The site on this Fido domain-containing protein from Bacillota is largely helical and rich in aspartate and glutamate, with a few lysines and nonpolar side chains among them. A binder has to cover carboxylates that are comfortable in water and repay the cost of displacing that water. The binder here is an antibody Fv. Every structure and every change in binding described is computed, and none is measured.

Target sequence: MIRVLNIENIILFHEKIIKETGGSKGVRDIRLIESALNRPFMTYDGRDLYSSNIEKIAVIMHSLISNHGFVDGNKRIGIAVMLILLKMNKLMITYTQDELIDLGLKTAEGTIDEKDIINWIKEHIRE

Starting design: VH: QVQLVQSGAEVKKPGSSVKVSCKASGGTFSSQITNWVRQAPGQGLEWMGGIKPGYDLINYAQKFQGRVTITADKSTSTAYMELSSLRSEDTAVYYCARRLRYEGGSPYALDVWGQGTTVTVSS VL: QSVLTQPPSASGTPGQRVTISCSGSSSFSSSDTINWYQQLPGTAPKLLIYDNNKRPSGVPDRFSGSKSGTSASLAISGLQSEDEADYYCAARDWSLRAIVFGGGIKLTVL

This is the structural model for those sequences.
Amino acid sequence: MIRVLNIENIILFHEKIIKETGGSKGVRDIRLIESALNRPFMTYDGRDLYSSNIEKIAVIMHSLISNHGFVDGNKRIGIAVMLILLKMNKLMITYTQDELIDLGLKTAEGTIDEKDIINWIKEHIRE
Amino acid sequence: QVQLVQSGAEVKKPGSSVKVSCKASGGTFSSQITNWVRQAPGQGLEWMGGIKPGYDLINYAQKFQGRVTITADKSTSTAYMELSSLRSEDTAVYYCARRLRYEGGSPYALDVWGQGTTVTVSS
Amino acid sequence: QSVLTQPPSASGTPGQRVTISCSGSSSFSSSDTINWYQQLPGTAPKLLIYDNNKRPSGVPDRFSGSKSGTSASLAISGLQSEDEADYYCAARDWSLRAIVFGGGIKLTVL
């Protein structure tokens, strides 16, 4: 069973990120954040739409960035939550800082999708 | 010490297929990407594809899509590259390569290379 | 289509510092990382520089890498006759899920 973050912890992490790195505080629409956290658990005809932990984490990261539920820092919180969830689920990854920045930028621009993020995670798992 | 040992040289007719093996020793196999890179005589390096066996992750260069098949056998720590419908321009040295171990950074830095397998396609 | 462009050749004399260039097409960004390979005649390529500027164990510190924007450079100080080889830059192309190699540059030591 995947280990997840609750919405309260995500909002707290976002506040810390904004405080440390700059930008505007606040939640623009909490329902968009809730939607991002619920999306990996969607079912169709009683079957999970996203079956693996890697798929679920990729969908959360993509939705946090793309739904734009925070006033600012949506890219930063999406990346941070992805890294935290990978660690919580014992998926150890390696990367350069430049690769991580690029992943976030391309996700925010819409030039990569959930499948690309899934592949990125799989390529970067060391174990 | 991690080593990649490849199968021996092959001479093939146009239209046939070749399957090159790459056996890894002294390290992890399933959690590493094994890449295939070829080099035609007097030419540069050309990536063909790669496989990460533990995650069923396979990528092919667009140029070879439909002609190349990359597989792995975890029980023998061996990767395979099969190229079909061979032409004279497929005459090349075929290398397997991978990252030795992770100490930070990108998984695409290829620091372990096999010795190369010469494939000659002659009419 | 992602392309890494290298001049076809370069030369230098022993003891000299030489710089070998690699230019990425517009589909690369400043956040894409560059690896460098040395290929001595008749041998497999050898990783020389990874992640723009890091040296694997066993590579002398007279080899150094740098990157500015989509352009990368390999510098060789104290040039030696054994440095005569082909040099390739390489990068990951995310849109094609591929590794792209530059065309290679033949370094001659005079």

H: and L: mark the antibody's heavy and light chains, and residues without a prefix belong to the target. Numbering is sequential along each chain and follows no antibody scheme. Each mutant is made from, and compared with, the best design so far, called the parent.

The first mutant has alanine in place of H:Pro107, a CDR-H3 residue that rests against His124. Placed in the parent, the mutation shifts predicted binding unfavorably. Alanine only grazes Glu99, and contacts elsewhere lapse, including that of H:Tyr102 with Arg126. The proline ring probably supplies both a surface for the histidine and a restraint on the loop.

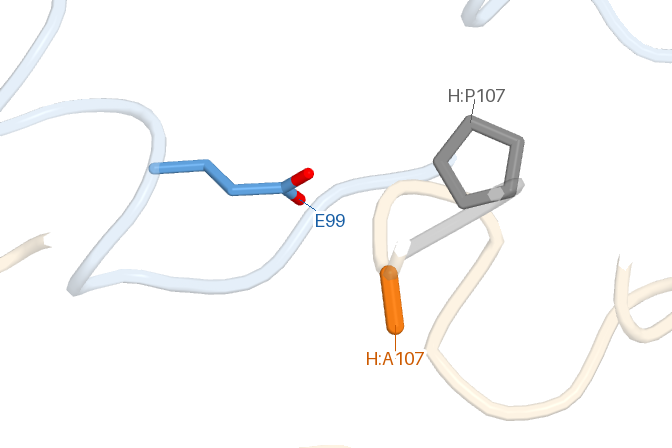
Alanine in place of H:Pro107 near Glu99, with the old binder laid onto the new pose, the old side chain gray, the new one orange and target residues blue. Only one of the repeated predictions is pictured each time, with dashes for its possible hydrogen bonds; the discussion ignores those that don't recur across predictions.

Isoleucine in place of L:Thr33 alters a CDR-L1 residue that only brushes Thr96 and Asp98. In the modeled complex this is an affinity-enhancing change, and the mutant becomes the parent. Isoleucine packs against Asp98 and Glu99, suggesting that its longer nonpolar side chain reaches the carbon portions of these acids. Elsewhere L:Trp94 meets Ile112 and L:Arg97 forms a salt bridge with Asp113, while a few other contacts loosen.

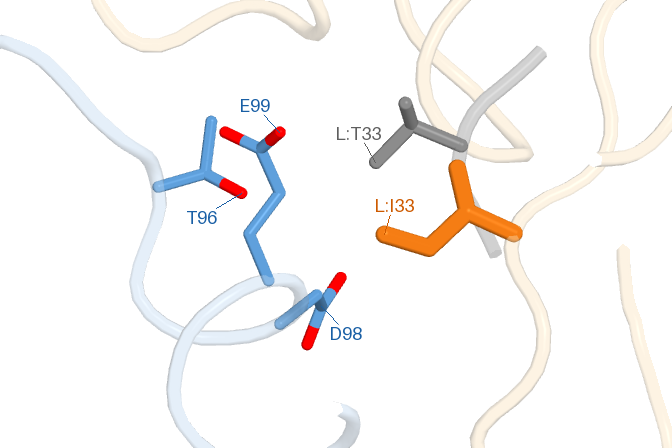
Isoleucine in place of L:Thr33, with Thr96, Asp98 and Glu99.

Next is asparagine in place of H:Ser31, which lies against Glu127 from CDR-H1. Incorporating it is predicted to reduce affinity. Asparagine keeps the same contact, H:Ser106 gains a hydrogen bond to Glu99, and L:Arg97 loses its salt bridge. These mixed changes offer no clear explanation.

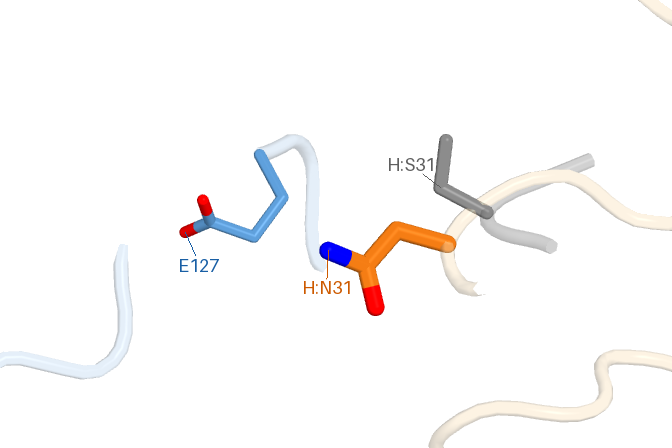
Asparagine in place of H:Ser31, with Glu127.

Leucine in place of H:Tyr102 changes a CDR-H3 residue with no lasting target contact in this parent. The mutation is a computed loss for binding. Leucine finds no partner either, and the bridge from L:Arg97 to Asp113 again disappears. The tyrosine may help shape the loop, though the contacts do not establish this.

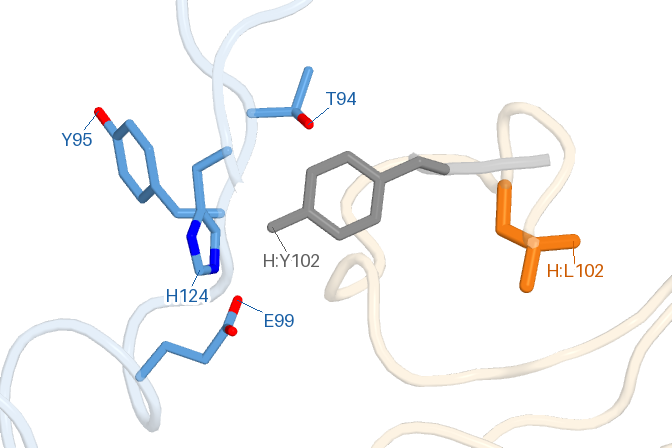
Leucine in place of H:Tyr102, with Thr94, Tyr95, Glu99 and His124.

One mutant combines phenylalanine in place of H:Gly104, leucine in place of L:Asp51 and histidine in place of L:Arg92. The glycine has no stable contact, the CDR-L2 aspartate grazes Thr96, and the CDR-L3 arginine forms a salt bridge with Glu123. As modeled, the combination appears to impair binding. Leucine packs against Thr96 and phenylalanine skims it, but histidine scarcely reaches Glu123. Trading a salt bridge for a shorter, mostly neutral side chain is a likely cost, although that mutation is not tested alone.

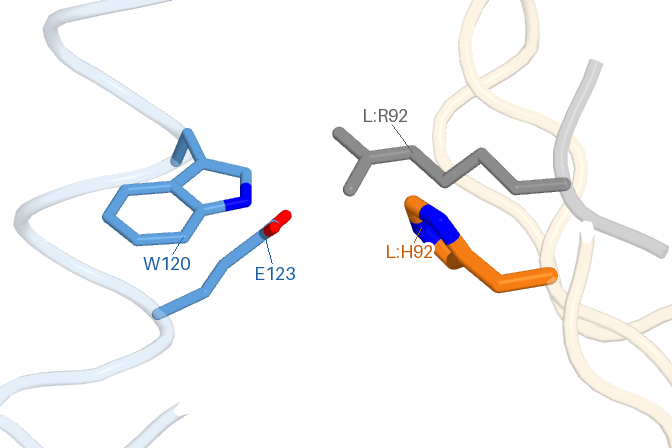
Histidine in place of L:Arg92, with Trp120 and Glu123.

Leucine in place of L:Asp51, beside Thr96, is also tried with alanine in place of H:Thr28 and phenylalanine in place of L:Ser31. The threonine holds no target residue, whereas the serine hydrogen-bonds to Asp102 and Lys106. In the parent, these mutations shift predicted binding sharply for the worse. Leucine again lies on Thr96, but neither alanine nor phenylalanine engages the target. The loss of the serine's polar contacts, with nothing in return from the bulky ring, plausibly contributes.

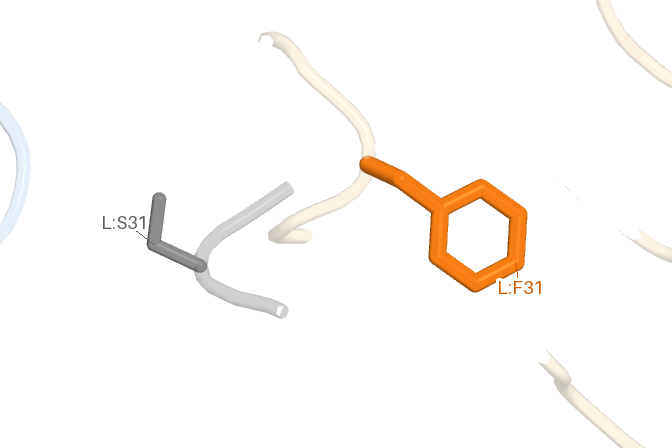
Phenylalanine in place of L:Ser31, with the old binder laid onto the new pose and no target residue near enough to draw.

Phenylalanine in place of H:Tyr55, aspartate in place of H:Leu57 and threonine in place of L:Ile33 come together. In CDR-H2, the tyrosine covers Lys122 and Ile125 and the leucine covers Asn119, Lys122 and Glu123, while the light-chain isoleucine sits on Asp98 and Glu99. The variant is computed to be strongly affinity-reducing. Its placement on the target is too uncertain for new contacts to be read. A carboxylate beside Glu123 could be repelled, and threonine undoes an earlier gain, but the effects cannot be separated.

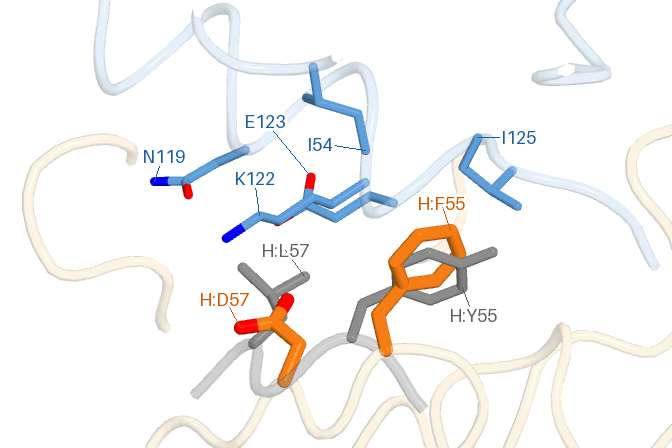
Phenylalanine in place of H:Tyr55 and aspartate in place of H:Leu57, with Ile54, Asn119, Lys122, Glu123 and Ile125.

Another mutant carries lysine in place of H:Gly104, isoleucine in place of H:Ser106 and histidine in place of L:Ile33. The glycine has no regular partner, the serine brushes Glu99, and L:Ile33 lies against Asp98 and Glu99. Incorporating the set is expected to reduce affinity. The new heavy-chain residues only graze Thr96 and Glu99, and histidine keeps Asp98 alone. H:Pro107 also leaves Glu123, so thinner packing may be responsible, with no salt bridge from the lysine to compensate.

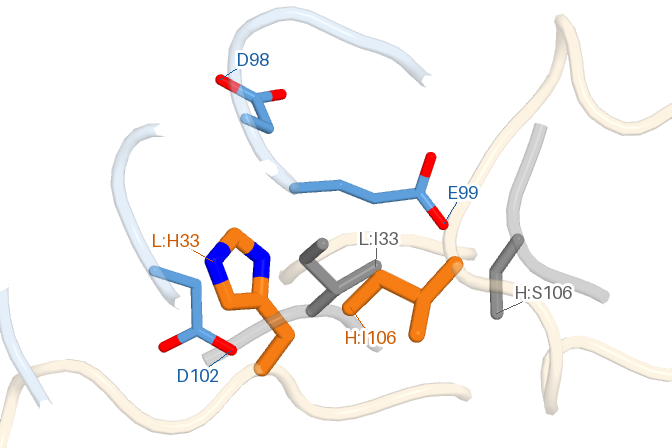
Histidine in place of L:Ile33 and isoleucine in place of H:Ser106, with Asp98, Glu99 and Asp102.

Glycine in place of L:Ser31 changes the residue that hydrogen-bonds to Asp102 and Lys106. The mutation is predicted to be roughly binding-neutral, and the parent is kept. Glycine makes little contact, but L:Ser29 now bonds to Asp102 and L:Ser30 to the backbone of Asp98. L:Asp32 loses both its close approach to Asp102 and its salt bridge with Lys106. The loop seems able to compensate through neighboring residues.

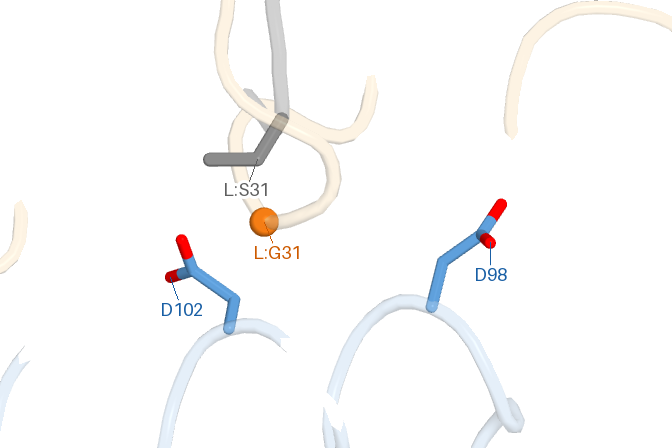
Glycine in place of L:Ser31, with Asp98 and Asp102 and the old binder laid onto the new pose.

Threonine in place of H:Tyr102 is joined by arginine in place of both H:Tyr108 and L:Ser31. H:Tyr102 has no settled contact, H:Tyr108 both packs against and hydrogen-bonds to Glu123, and the serine bonds to Asp102 and Lys106. The modeled set appears to impair binding. Yet H:Arg108 forms a salt bridge with Glu123, and L:Arg31 forms one with Asp98 while lying along Ile101 and Asp102. These ion pairs may not repay the contacts they replace, or removing H:Tyr102, already unfavorable with leucine, may mask their benefit.

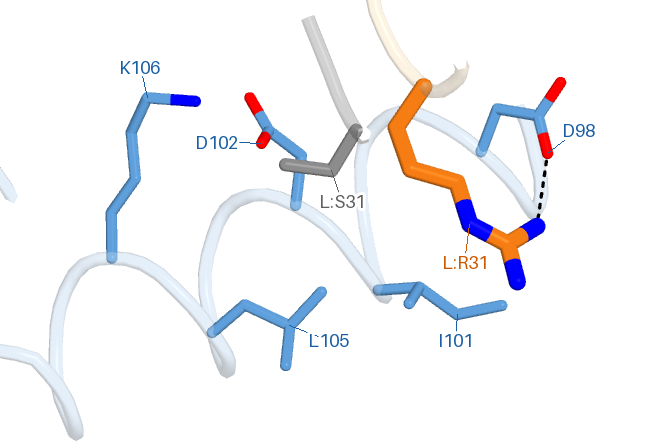
Arginine in place of L:Ser31, with Asp98, Ile101, Asp102, Leu105 and Lys106.

The next mutant has glycine in place of H:Ser31, serine in place of H:Tyr102 and aspartate in place of L:Asn52. H:Ser31 rests on Glu127, the tyrosine lacks a steady partner, and the CDR-L2 asparagine skims Asp98. Placed in the parent, the mutations shift computed binding unfavorably. Glycine only brushes Ile125 and Glu127, the new serine stays unengaged, and aspartate brings negative charge close to Asp98. Repulsion, reduced packing and the missing tyrosine could each contribute.

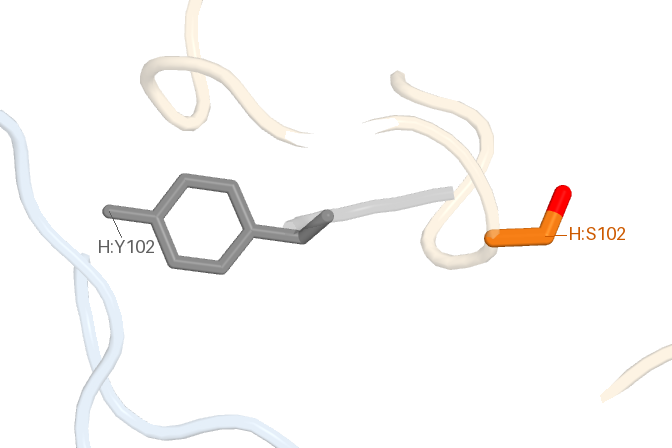
Serine in place of H:Tyr102, with the old binder laid onto the new pose and no target residue near enough to draw.

Threonine in place of H:Lys52 and asparagine in place of H:Pro107 accompany arginine in place of L:Ser31. The CDR-H2 lysine hydrogen-bonds to the backbone of Lys122, Glu123 and Ile125, the proline lies on Glu123 and His124, and the serine bonds to Asp102 and Lys106. The variant is predicted to be strongly affinity-reducing, and no reliable arrangement of the complex emerges. The lysine probably caps the carbonyls at the end of a helix, which threonine would be too short to do, though losing the proline may also matter.

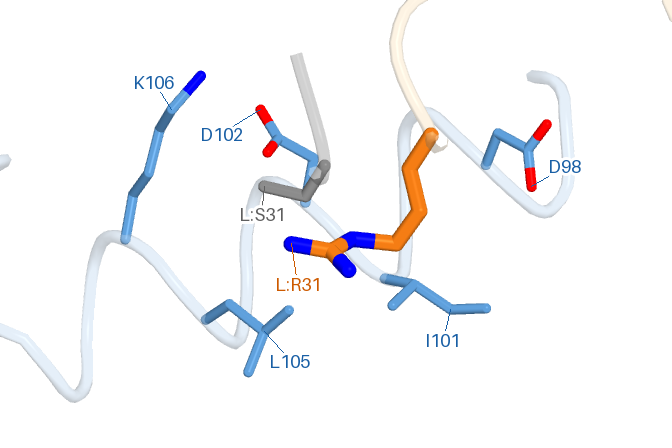
Arginine in place of L:Ser31, shown with Asp98, Ile101, Asp102, Leu105 and Lys106.

Leucine in place of H:Asn59, leucine in place of H:Gly105 and serine in place of L:Asn52 all alter lightly engaged residues. H:Asn59 in CDR-H2 grazes Asn119 and Glu123, the glycine grazes Thr96 and Glu99, and L:Asn52 grazes Asp98. Incorporating them is predicted to boost affinity, and all three pass into the new parent. H:Leu59 touches the same residues just as lightly, and the other two make no lasting contact, so the contacts do not account for the gain.

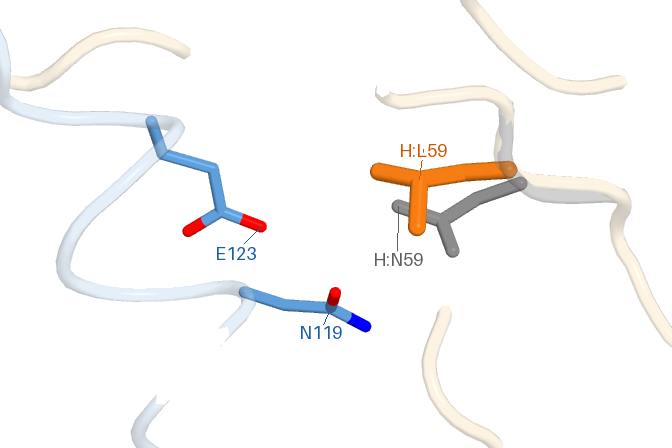
Leucine in place of H:Asn59, with Asn119 and Glu123.

Asparagine in place of H:Leu59 reverses only the mutation beside Asn119 and Glu123. It is a large computed loss for binding, which shows that the leucine matters in this parent. Asparagine hydrogen-bonds to Asn119, but H:Leu57 comes off that residue, L:Trp94 leaves Asp116, and L:Asp51 approaches the like charge of Asp98. Leucine may support the surrounding packing while avoiding the cost of stripping water from an amide.

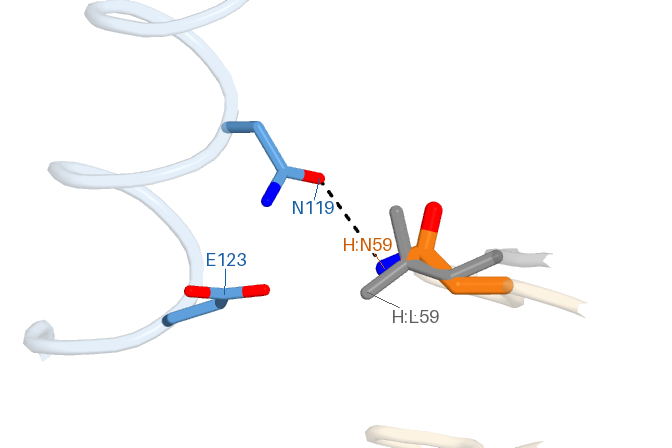
Asparagine in place of H:Leu59, with Asn119 and Glu123.

Asparagine in place of H:Leu59 is then combined with glycine in place of H:Leu105 and asparagine in place of L:Ser31. H:Leu59 skims Asn119 and Glu123, H:Leu105 has no firm contact, and the serine bonds to Asp102 and Lys106. As modeled, this appears to impair binding. The glycine backbone hydrogen-bonds to Thr94 and the backbone of Tyr95, L:Asn31 packs against Asp98, Ile101 and Asp102, and H:Asn59 bonds to Asn119 and Glu123. However, L:Trp94 leaves Ile112 and Asp116, and the absence of H:Leu59 probably outweighs the new bonds.

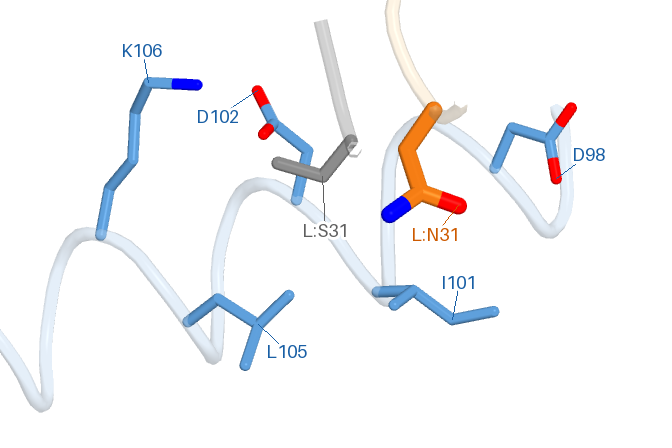
Asparagine in place of L:Ser31, with Asp98, Ile101, Asp102, Leu105 and Lys106.

Glycine in place of H:Leu105 and asparagine in place of L:Ser31 are also combined with threonine in place of L:Asp32. The leucine is unengaged, the serine bonds to Asp102 and Lys106, and the aspartate pairs with Lys106 while sitting near the like-charged Asp102. In the parent, the set shifts predicted binding favorably, and it is carried forward. Glycine again bonds to Thr94 and Tyr95, and L:Asn31 hydrogen-bonds to Asp98 while packing against it, Ile101 and Asp102. Threonine only brushes Asp102. Relief of repulsion and the new hydrogen bonds may all help, but no mutation is isolated.

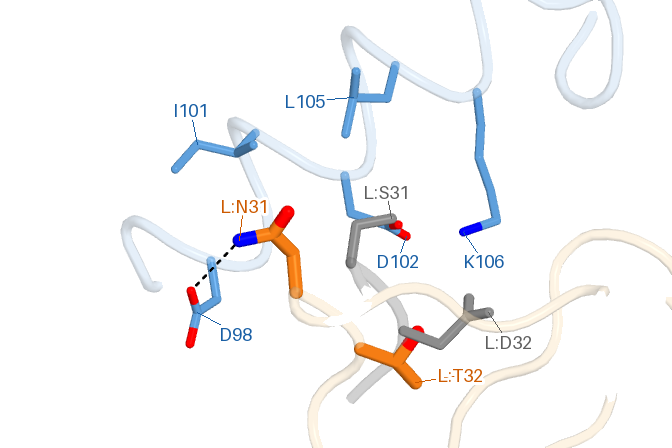
Asparagine in place of L:Ser31 and threonine in place of L:Asp32, with Asp98, Ile101, Asp102, Leu105 and Lys106.

This mutant is the best design overall, with a confidently modeled interface and far better predicted binding than the start. It differs from the start by H:Leu59, L:Asn31, L:Thr32, L:Ile33 and L:Ser52.

Final design: VH: QVQLVQSGAEVKKPGSSVKVSCKASGGTFSSQITNWVRQAPGQGLEWMGGIKPGYDLILYAQKFQGRVTITADKSTSTAYMELSSLRSEDTAVYYCARRLRYEGGSPYALDVWGQGTTVTVSS VL: QSVLTQPPSASGTPGQRVTISCSGSSSFSSNTIINWYQQLPGTAPKLLIYDSNKRPSGVPDRFSGSKSGTSASLAISGLQSEDEADYYCAARDWSLRAIVFGGGIKLTVL

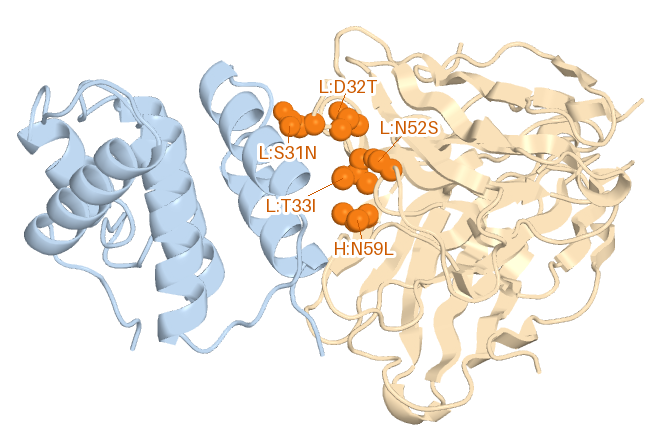
The whole final complex, with the target pale blue, the binder pale orange and the side chains that differ from the start as orange spheres.

The predictions favor a binder that surrounds Glu123 and the neighboring helix end. H:Lys52 offers a long, charged donor to the backbone, L:Arg92 a salt bridge, and H:Tyr108 a ring and a hydrogen bond, while H:Tyr55, H:Leu57 and H:Pro107 supply packing. Of these, only the proline is tested alone. Single mutations also support leucine over asparagine at H:59, isoleucine over threonine at L:33, and keeping H:Ser31 and H:Tyr102.

Along Asp98, Glu99 and Asp102, the favored residues are uncharged: nonpolar at L:33 and, on the evidence of combined mutations, compact and polar at L:31 and L:32. Glycine at H:105 lets the backbone meet Thr94 and Tyr95, and L:Trp94 covers Ile112, Asp116 and Trp120. Combined mutants suggest avoiding new carboxylates at H:57 or L:52, a bulky aromatic at L:31, and shorter replacements for H:Lys52 or L:Arg92. On this surface, an added salt bridge or hydrogen bond is no assurance of better predicted binding, especially when nearby packing is lost.